Nanobody substitutions against an archaeal TusA family sulfurtransferase

Target, a sulfurtransferase TusA family protein from Candidatus Bathyarchaeota archaeon: MSSEISSKPHVIDVRGYSCPYPQYFTMRALRTLREDEVLEILLDNLPSLEIVQDYARKHGCKSVSAEKIGDNVWKITIRK

Starting binder, a nanobody (VHH): QVQLVESGGGLVQAGDSLTLSCAASGRISDDDVLGWFRQHPGKEREFVASIFWDDDIPYYADSVKGRFTISRDDVKNMVYLQMNSLKPEDTAVYYCAALSNSGLFTSRDYYDYWGQGTQVTVSS

This is the structural model for those sequences.
Amino acid sequence: MSSEISSKPHVIDVRGYSCPYPQYFTMRALRTLREDEVLEILLDNLPSLEIVQDYARKHGCKSVSAEKIGDNVWKITIRK
Amino acid sequence: QVQLVESGGGLVQAGDSLTLSCAASGRISDDDVLGWFRQHPGKEREFVASIFWDDDIPYYADSVKGRFTISRDDVKNMVYLQMNSLKPEDTAVYYCAALSNSGLFTSRDYYDYWGQGTQVTVSS
Repeated sequence: MSSEISSKPHVIDVRGYSCPYPQYFTMRALRTLREDEVLEILLDNLPSLEIVQDYARKHGCKSVSAEKIGDNVWKITIRK
Repeated sequence: QVQLVESGGGLVQAGDSLTLSCAASGRISDDDVLGWFRQHPGKEREFVASIFWDDDIPYYADSVKGRFTISRDDVKNMVYLQMNSLKPEDTAVYYCAALSNSGLFTSRDYYDYWGQGTQVTVSS
């Protein structure tokens, strides 16, 4: 399955979860991602938007960005 | 190695409740994730819910959140899926699965062990 280049982003949807669960699920997912793999996280909780991004930046991810994709829906994209 | 055996499936009417059980034999590690997947006719297995064995923390697919509850009994090595407010679109074969290596807990490709499946049919 795996090739020299990963082609599949990994997605978790944590909408409807309150603190600290969005960060918790992000931590569990990031522990298993390989270098250069992409994780996308769907959020509807503003405090978690900052917390998840800060967590990813502190744990050696190559890039972290967020975009609003709907009314009260944000997507964080993390590259390990 | 872990062996998984599901039970509790059956035919119910829309709005009914049903509880699925999964008996796990063998050693379950604190790092393991146990979960439920389901397969609609002609479709691939899709994620339903998971529970992290060490923290007893559940995670749910959006389509079942608020209606389904996953739980576990670490003395009996059982995992349960309580399904409330069942809809015809919940009709599927439900599989218990275990992720014993690190991996993404919502991806069926990472789950190492699978049960035989139990049929749930929800009639209107």

The site comprised a helical face of the target (Y21, Y24, F25, R28, A29, R31, T32), strand residues H10 to D13 and K80, and loop residues V14, R15, Y17 and L33. The starting binder met it mainly through CDR2 and CDR3, with some framework contact. Numbering is sequential along each chain rather than by an antibody scheme.

All structures and outcomes here were computed, and none was confirmed by experiment. Each variant was made from the working design, the best one up to that point, and compared with it. Substitutions always refer to the binder.

The predicted change in binding for D31->S with V33->L, both in CDR1, was a decrease. D31 had only grazed target R28, and V33 had no stable contact. The variant could not be placed reliably and was dropped. Serine removed a negative charge near an arginine, but such sparse contacts explained little.

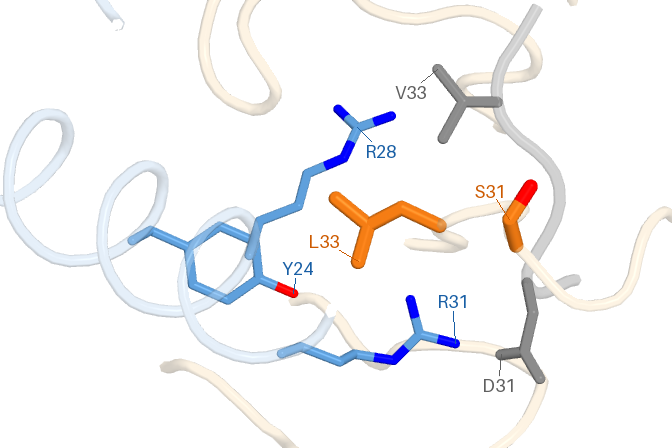
D31->S and V33->L near target Y24, R28 and R31, with old side chains in gray, new ones in orange and target residues in blue. These views use one predicted model apiece and draw its polar contacts as dashes; the text counts only contacts that most of the models share.

Against the target, the variant with Y59->F in CDR2 and L104->Q and F105->M in CDR3 was predicted to perform worse than the working design. Y59 had hydrogen bonded to the target's D13 backbone and lain against D13, Y17 and F25. L104 had touched target H10, I12 and A29, and F105 target F25. No dependable pose emerged. Losing the hydroxyl, making a nonpolar contact polar or removing a ring could each have contributed.

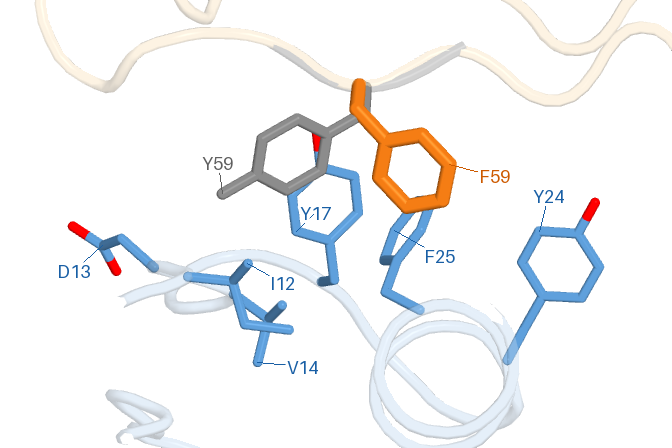
Y59->F overlaid on the earlier pose, near target D13, Y17 and F25.

The predicted outcome of F52->L with Y59->L, both in CDR2, was a large loss. F52 had rested against target Y24, F25 and R28, while Y59 reached the D13 backbone, Y17 and F25. The variant's placement was uncertain. Leucine offers neither a flat ring nor a hydroxyl, so the pair probably suited this aromatic surface poorly.

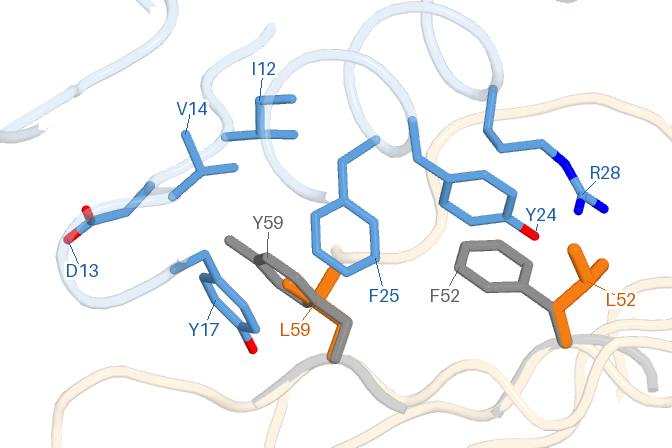
F52->L and Y59->L overlaid on the earlier pose, near target D13, Y17, Y24, F25 and R28.

Judged against the working design, D55->G and I57->L in CDR2 with Y110->D in CDR3 were predicted to confer much weaker binding. D55 had formed a hydrogen bond with target Y24 and a salt bridge with R28, neither possible for a glycine side chain. I57 had nestled against target Y21, Y24 and F25, and Y110 against H10. With no credible pose, the loss could not be assigned to one substitution.

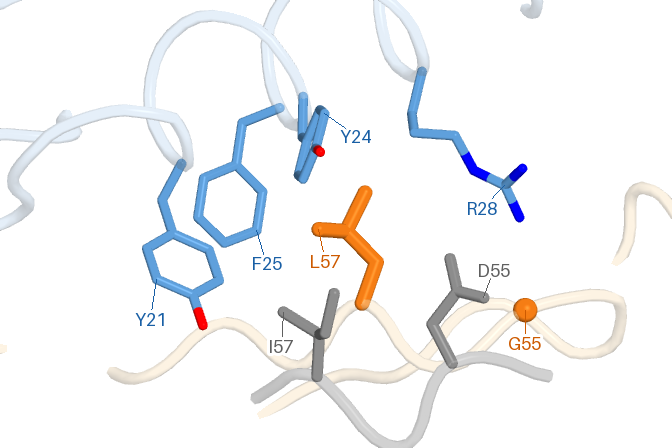
D55->G and I57->L near target Y21, Y24, F25 and R28.

For L104->I, F105->W and Y110->S in CDR3, the predicted change in binding was an increase, and this variant became the working design. F105 had touched only target F25, whereas W105 spread across I12, F25, R28 and A29. I104 kept target H10 and A29 but lost I12, and S110 gave up the H10 contact. The larger indole plausibly covered more of the surface between strand and helix, although this variant alone could not separate the substitutions.

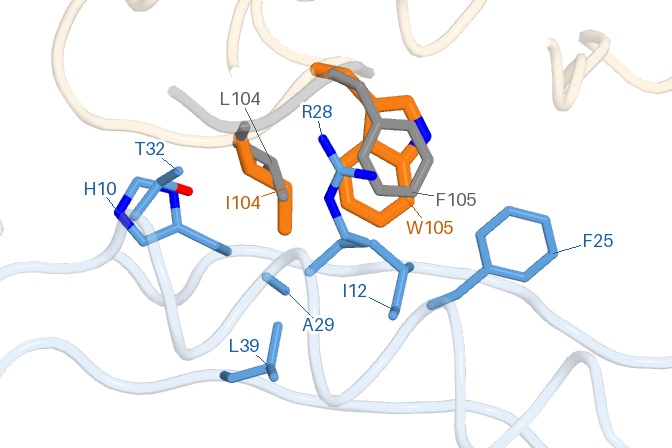
L104->I and F105->W near target H10, I12, F25, R28 and A29.

The variant with P58->L in CDR2 and I104->F in CDR3 was predicted to perform worse than the working design. P58 had merely brushed target F25, while L58 made a backbone hydrogen bond to Y17. F104 added target I12, T32 and L39 to H10 and A29, and binder D62 and K65 gained salt bridges with target R15 and D13, respectively. However, binder G103 lost its backbone hydrogen bond to target T32. The bulky ring may have displaced CDR3, but the added contacts left the result hard to explain.

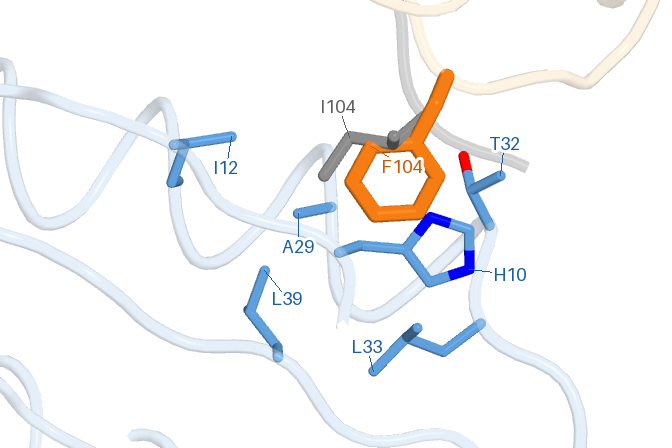
I104->F near target H10, I12, A29, T32 and L39.

The predicted outcome of D54->E in CDR2 was an improvement, and it was carried forward. D54 had formed a salt bridge with target R28, yet the longer glutamate held no consistent target contact. The contacts at this position did not account for the gain.

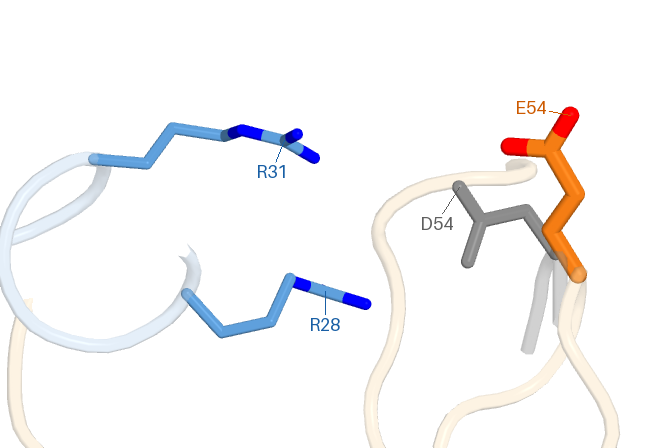
D54->E near target R28 and R31.

Compared with the working design, D31->W in CDR1 with F52->Y and I57->V in CDR2 was predicted to bind far more weakly. By then D31 had a backbone hydrogen bond to target R28 and a salt bridge with R31. Tryptophan removed that charge, tyrosine added a hydroxyl by target Y24, F25 and R28, and valine offered less surface to Y21, Y24 and F25. The pose was unresolved, and any of these might have mattered.

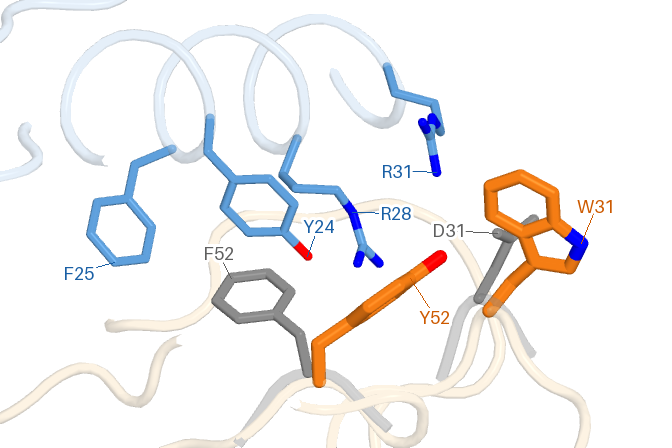
D31->W and F52->Y overlaid on the earlier pose, near target Y24, F25, R28 and R31.

For F52->W alone, the computed change in binding was a decrease, so phenylalanine stayed. Tryptophan touched the same target residues, Y24, F25 and R28. Binder D31 and D55 even gained salt bridges with target R28, and binder K65 gained contact with target Y17. The contacts gave no clear cause, though the larger ring may have fitted less comfortably.

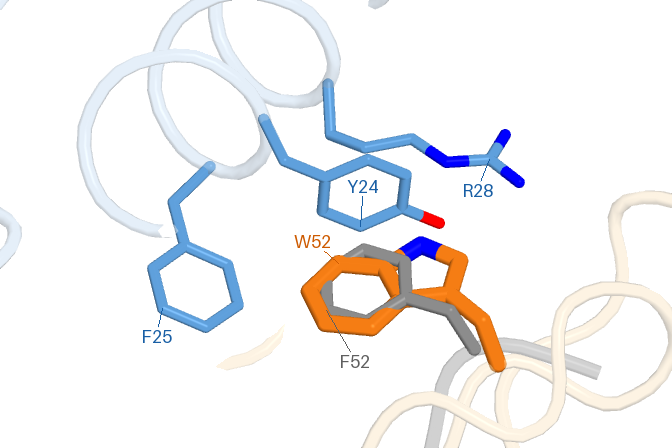
F52->W near target Y24, F25 and R28.

The variant with I57->F in CDR2 and W105->I in CDR3 was predicted to perform far worse than the working design. It put a bulky ring where isoleucine had fitted among target Y21, Y24 and F25, and removed the indole spanning target I12, F25, R28 and A29. No trustworthy pose resulted. Crowding at one position and lost coverage at the other were both plausible.

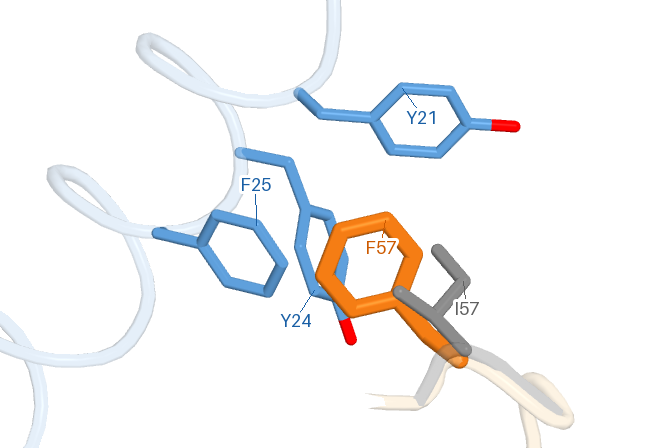
I57->F overlaid on the earlier pose, near target Y21, Y24 and F25.

The modelled outcome of D55->P in CDR2 with S102->N in CDR3 was a loss. Proline touched target Y21 and Y24 but lacked aspartate's hydrogen bond to Y24. S102 had only skimmed target T32 and R34, whereas N102 hydrogen bonded to R31 and lay against T32. Binder K65 gained a salt bridge with target D13, while binder G103 lost its backbone bond to target T32. The lost hydrogen bonds may have outweighed these additions.

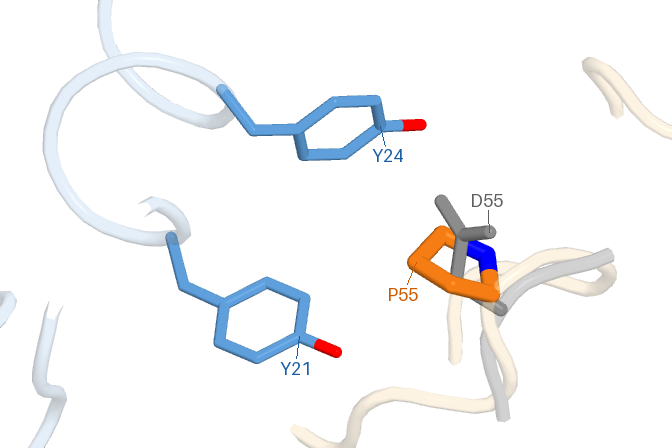
D55->P near target Y21 and Y24, with the old binder overlaid on the new pose.

Judged against the working design, F52->M was predicted to confer greatly diminished binding, and the variant had no convincing pose. As a lone substitution, it suggested that a flexible nonpolar chain could not replace the rigid ring against target Y24, F25 and R28.

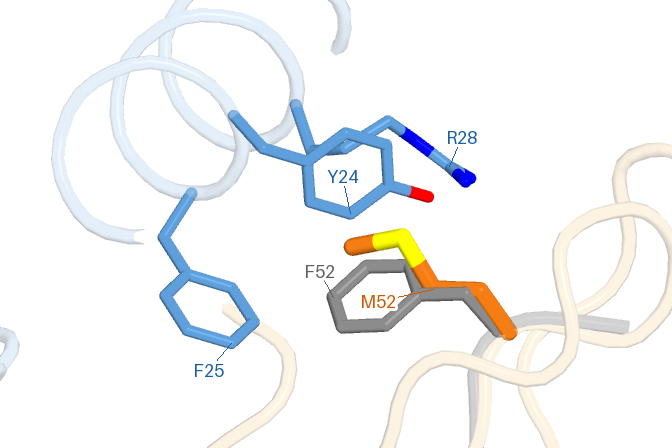
F52->M overlaid on the earlier pose, near target Y24, F25 and R28.

The predicted change for F52->Y in CDR2 with N101->H and S102->T in CDR3 was a large decrease in binding, with no reliable placement. N101 and S102 had sat at the fringe near target T32, whereas F52 lay against Y24, F25 and R28. Tyrosine's hydroxyl was therefore a reasonable suspect, but F52->Y was never tested alone.

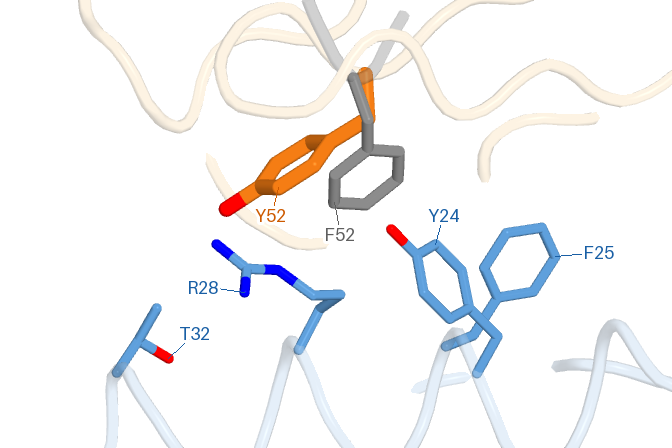
F52->Y near target Y24, F25, R28 and T32.

The variant with P58->W in CDR2 and S102->N and G103->S in CDR3 was predicted to perform far worse than the working design. P58 and S102 had made only glancing contacts, but the G103 backbone had hydrogen bonded to target T32. The pose could not be established. Proline and glycine both shape backbones, so replacing them may have distorted the loops.

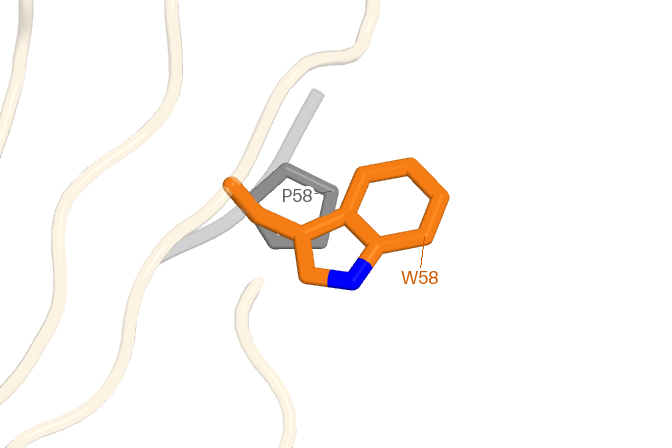
P58->W overlaid on the earlier pose, with no target residue close enough to draw.

The predicted outcome of W105->F, a return to the starting residue, was a loss, and tryptophan was kept. Phenylalanine retained target I12 and F25 but no longer reached R28 or A29. This isolated comparison supported the idea that the indole's extra reach along the helix mattered.

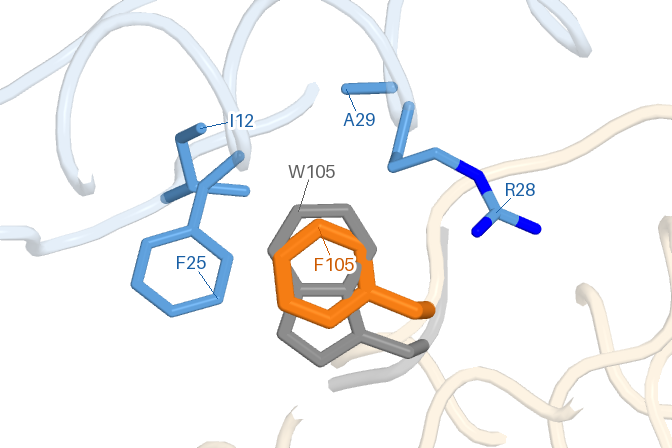
W105->F near target I12, F25, R28 and A29.

Judged against the working design, S102->R with I104->L in CDR3 was predicted to confer improved binding, and both were adopted. Where serine had made only fleeting contact, R102 lay against target T32 and hydrogen bonded to its backbone, despite the like charge of target K80 nearby. Position 104 exchanged target H10 and L33 for I12 while keeping A29. Binder G103 lost its bond to target T32, so arginine may have taken over that anchoring role, though neither substitution was tested alone.

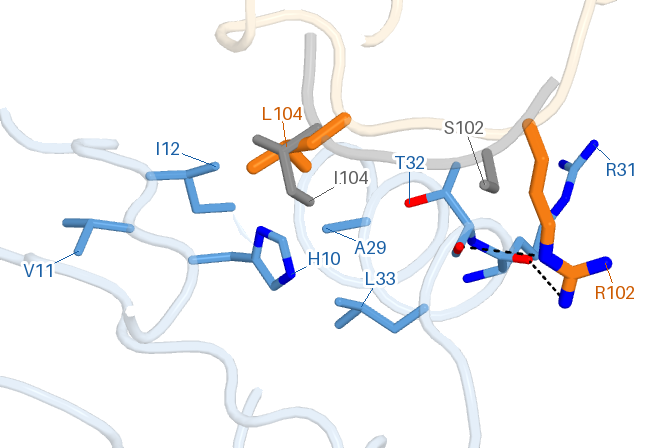
S102->R and I104->L near target H10, I12, A29, T32 and L33.

For L104->P, the predicted change in binding was a large decrease. Proline touched only target H10, abandoning I12 and A29, and binder R102 lost its hydrogen bond to the target's T32 backbone. The short, constrained residue probably both uncovered the nonpolar patch and bent the loop.

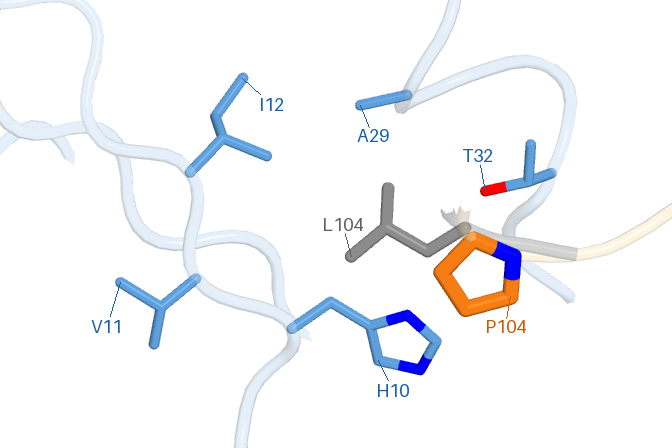
L104->P near target H10, I12, A29 and T32.

The variant with F52->E and D55->V in CDR2 and G103->T in CDR3 was predicted to perform far worse than the working design. It put a charge where a ring had met target Y24, F25 and R28, removed the group that hydrogen bonded to Y24, and added a branched side chain near T32. Without a secure pose, their contributions could not be separated.

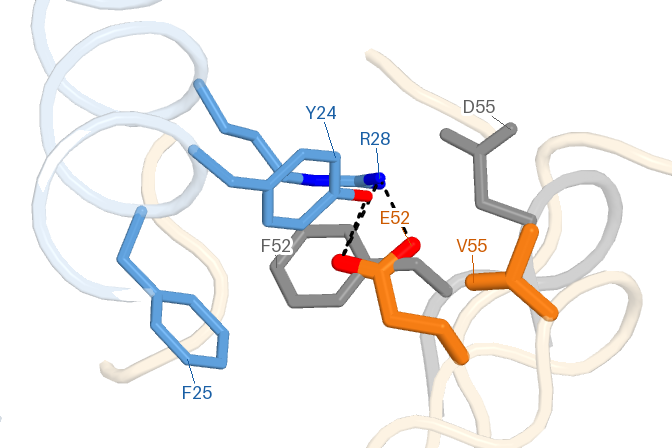
F52->E and D55->V near target Y24, F25 and R28.

The best design overall carried D54->E, S102->R, F105->W and Y110->S, with position 104 back at leucine. It was predicted to bind far better than the starting design, and its modelled interface was moderately confident.

Final binder: QVQLVESGGGLVQAGDSLTLSCAASGRISDDDVLGWFRQHPGKEREFVASIFWEDDIPYYADSVKGRFTISRDDVKNMVYLQMNSLKPEDTAVYYCAALSNRGLWTSRDSYDYWGQGTQVTVSS

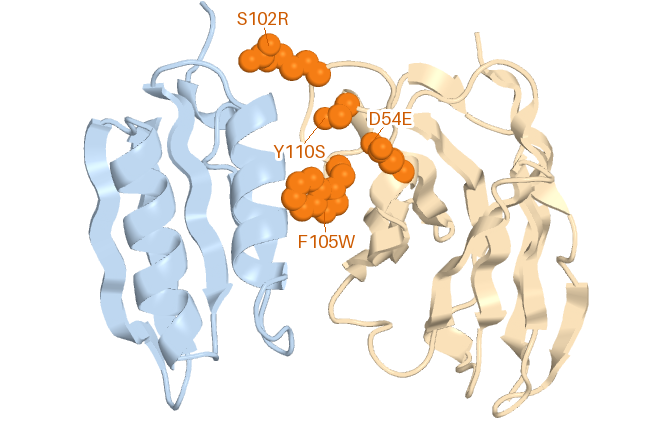
The whole final complex, with the target in pale blue, the binder in pale orange and side chains that differ from the start as orange spheres.

The predictions favored nonpolar coverage of the target's aromatic helix and neighboring strand. On the binder, that meant phenylalanine at 52 against target Y24, F25 and R28, tryptophan at 105 across I12, F25, R28 and A29, and leucine at 104 over I12 and A29. Binder I57 and Y59 completed this surface, although they were only ever changed alongside other residues.

Around that core, the favored design had polar anchors: binder D31 to target R31, D55 to target Y24, Y59 to the target's D13 backbone and R102 to its T32 backbone. Framework Y60 and K65 held the target's loop at Y17 and R15, and glutamate was preferred to aspartate at binder 54 for no evident reason. The predictions argued most directly against methionine or tryptophan at 52, proline at 104 and a smaller ring at 105. Extra contacts or salt bridges alone were no assurance of better predicted binding.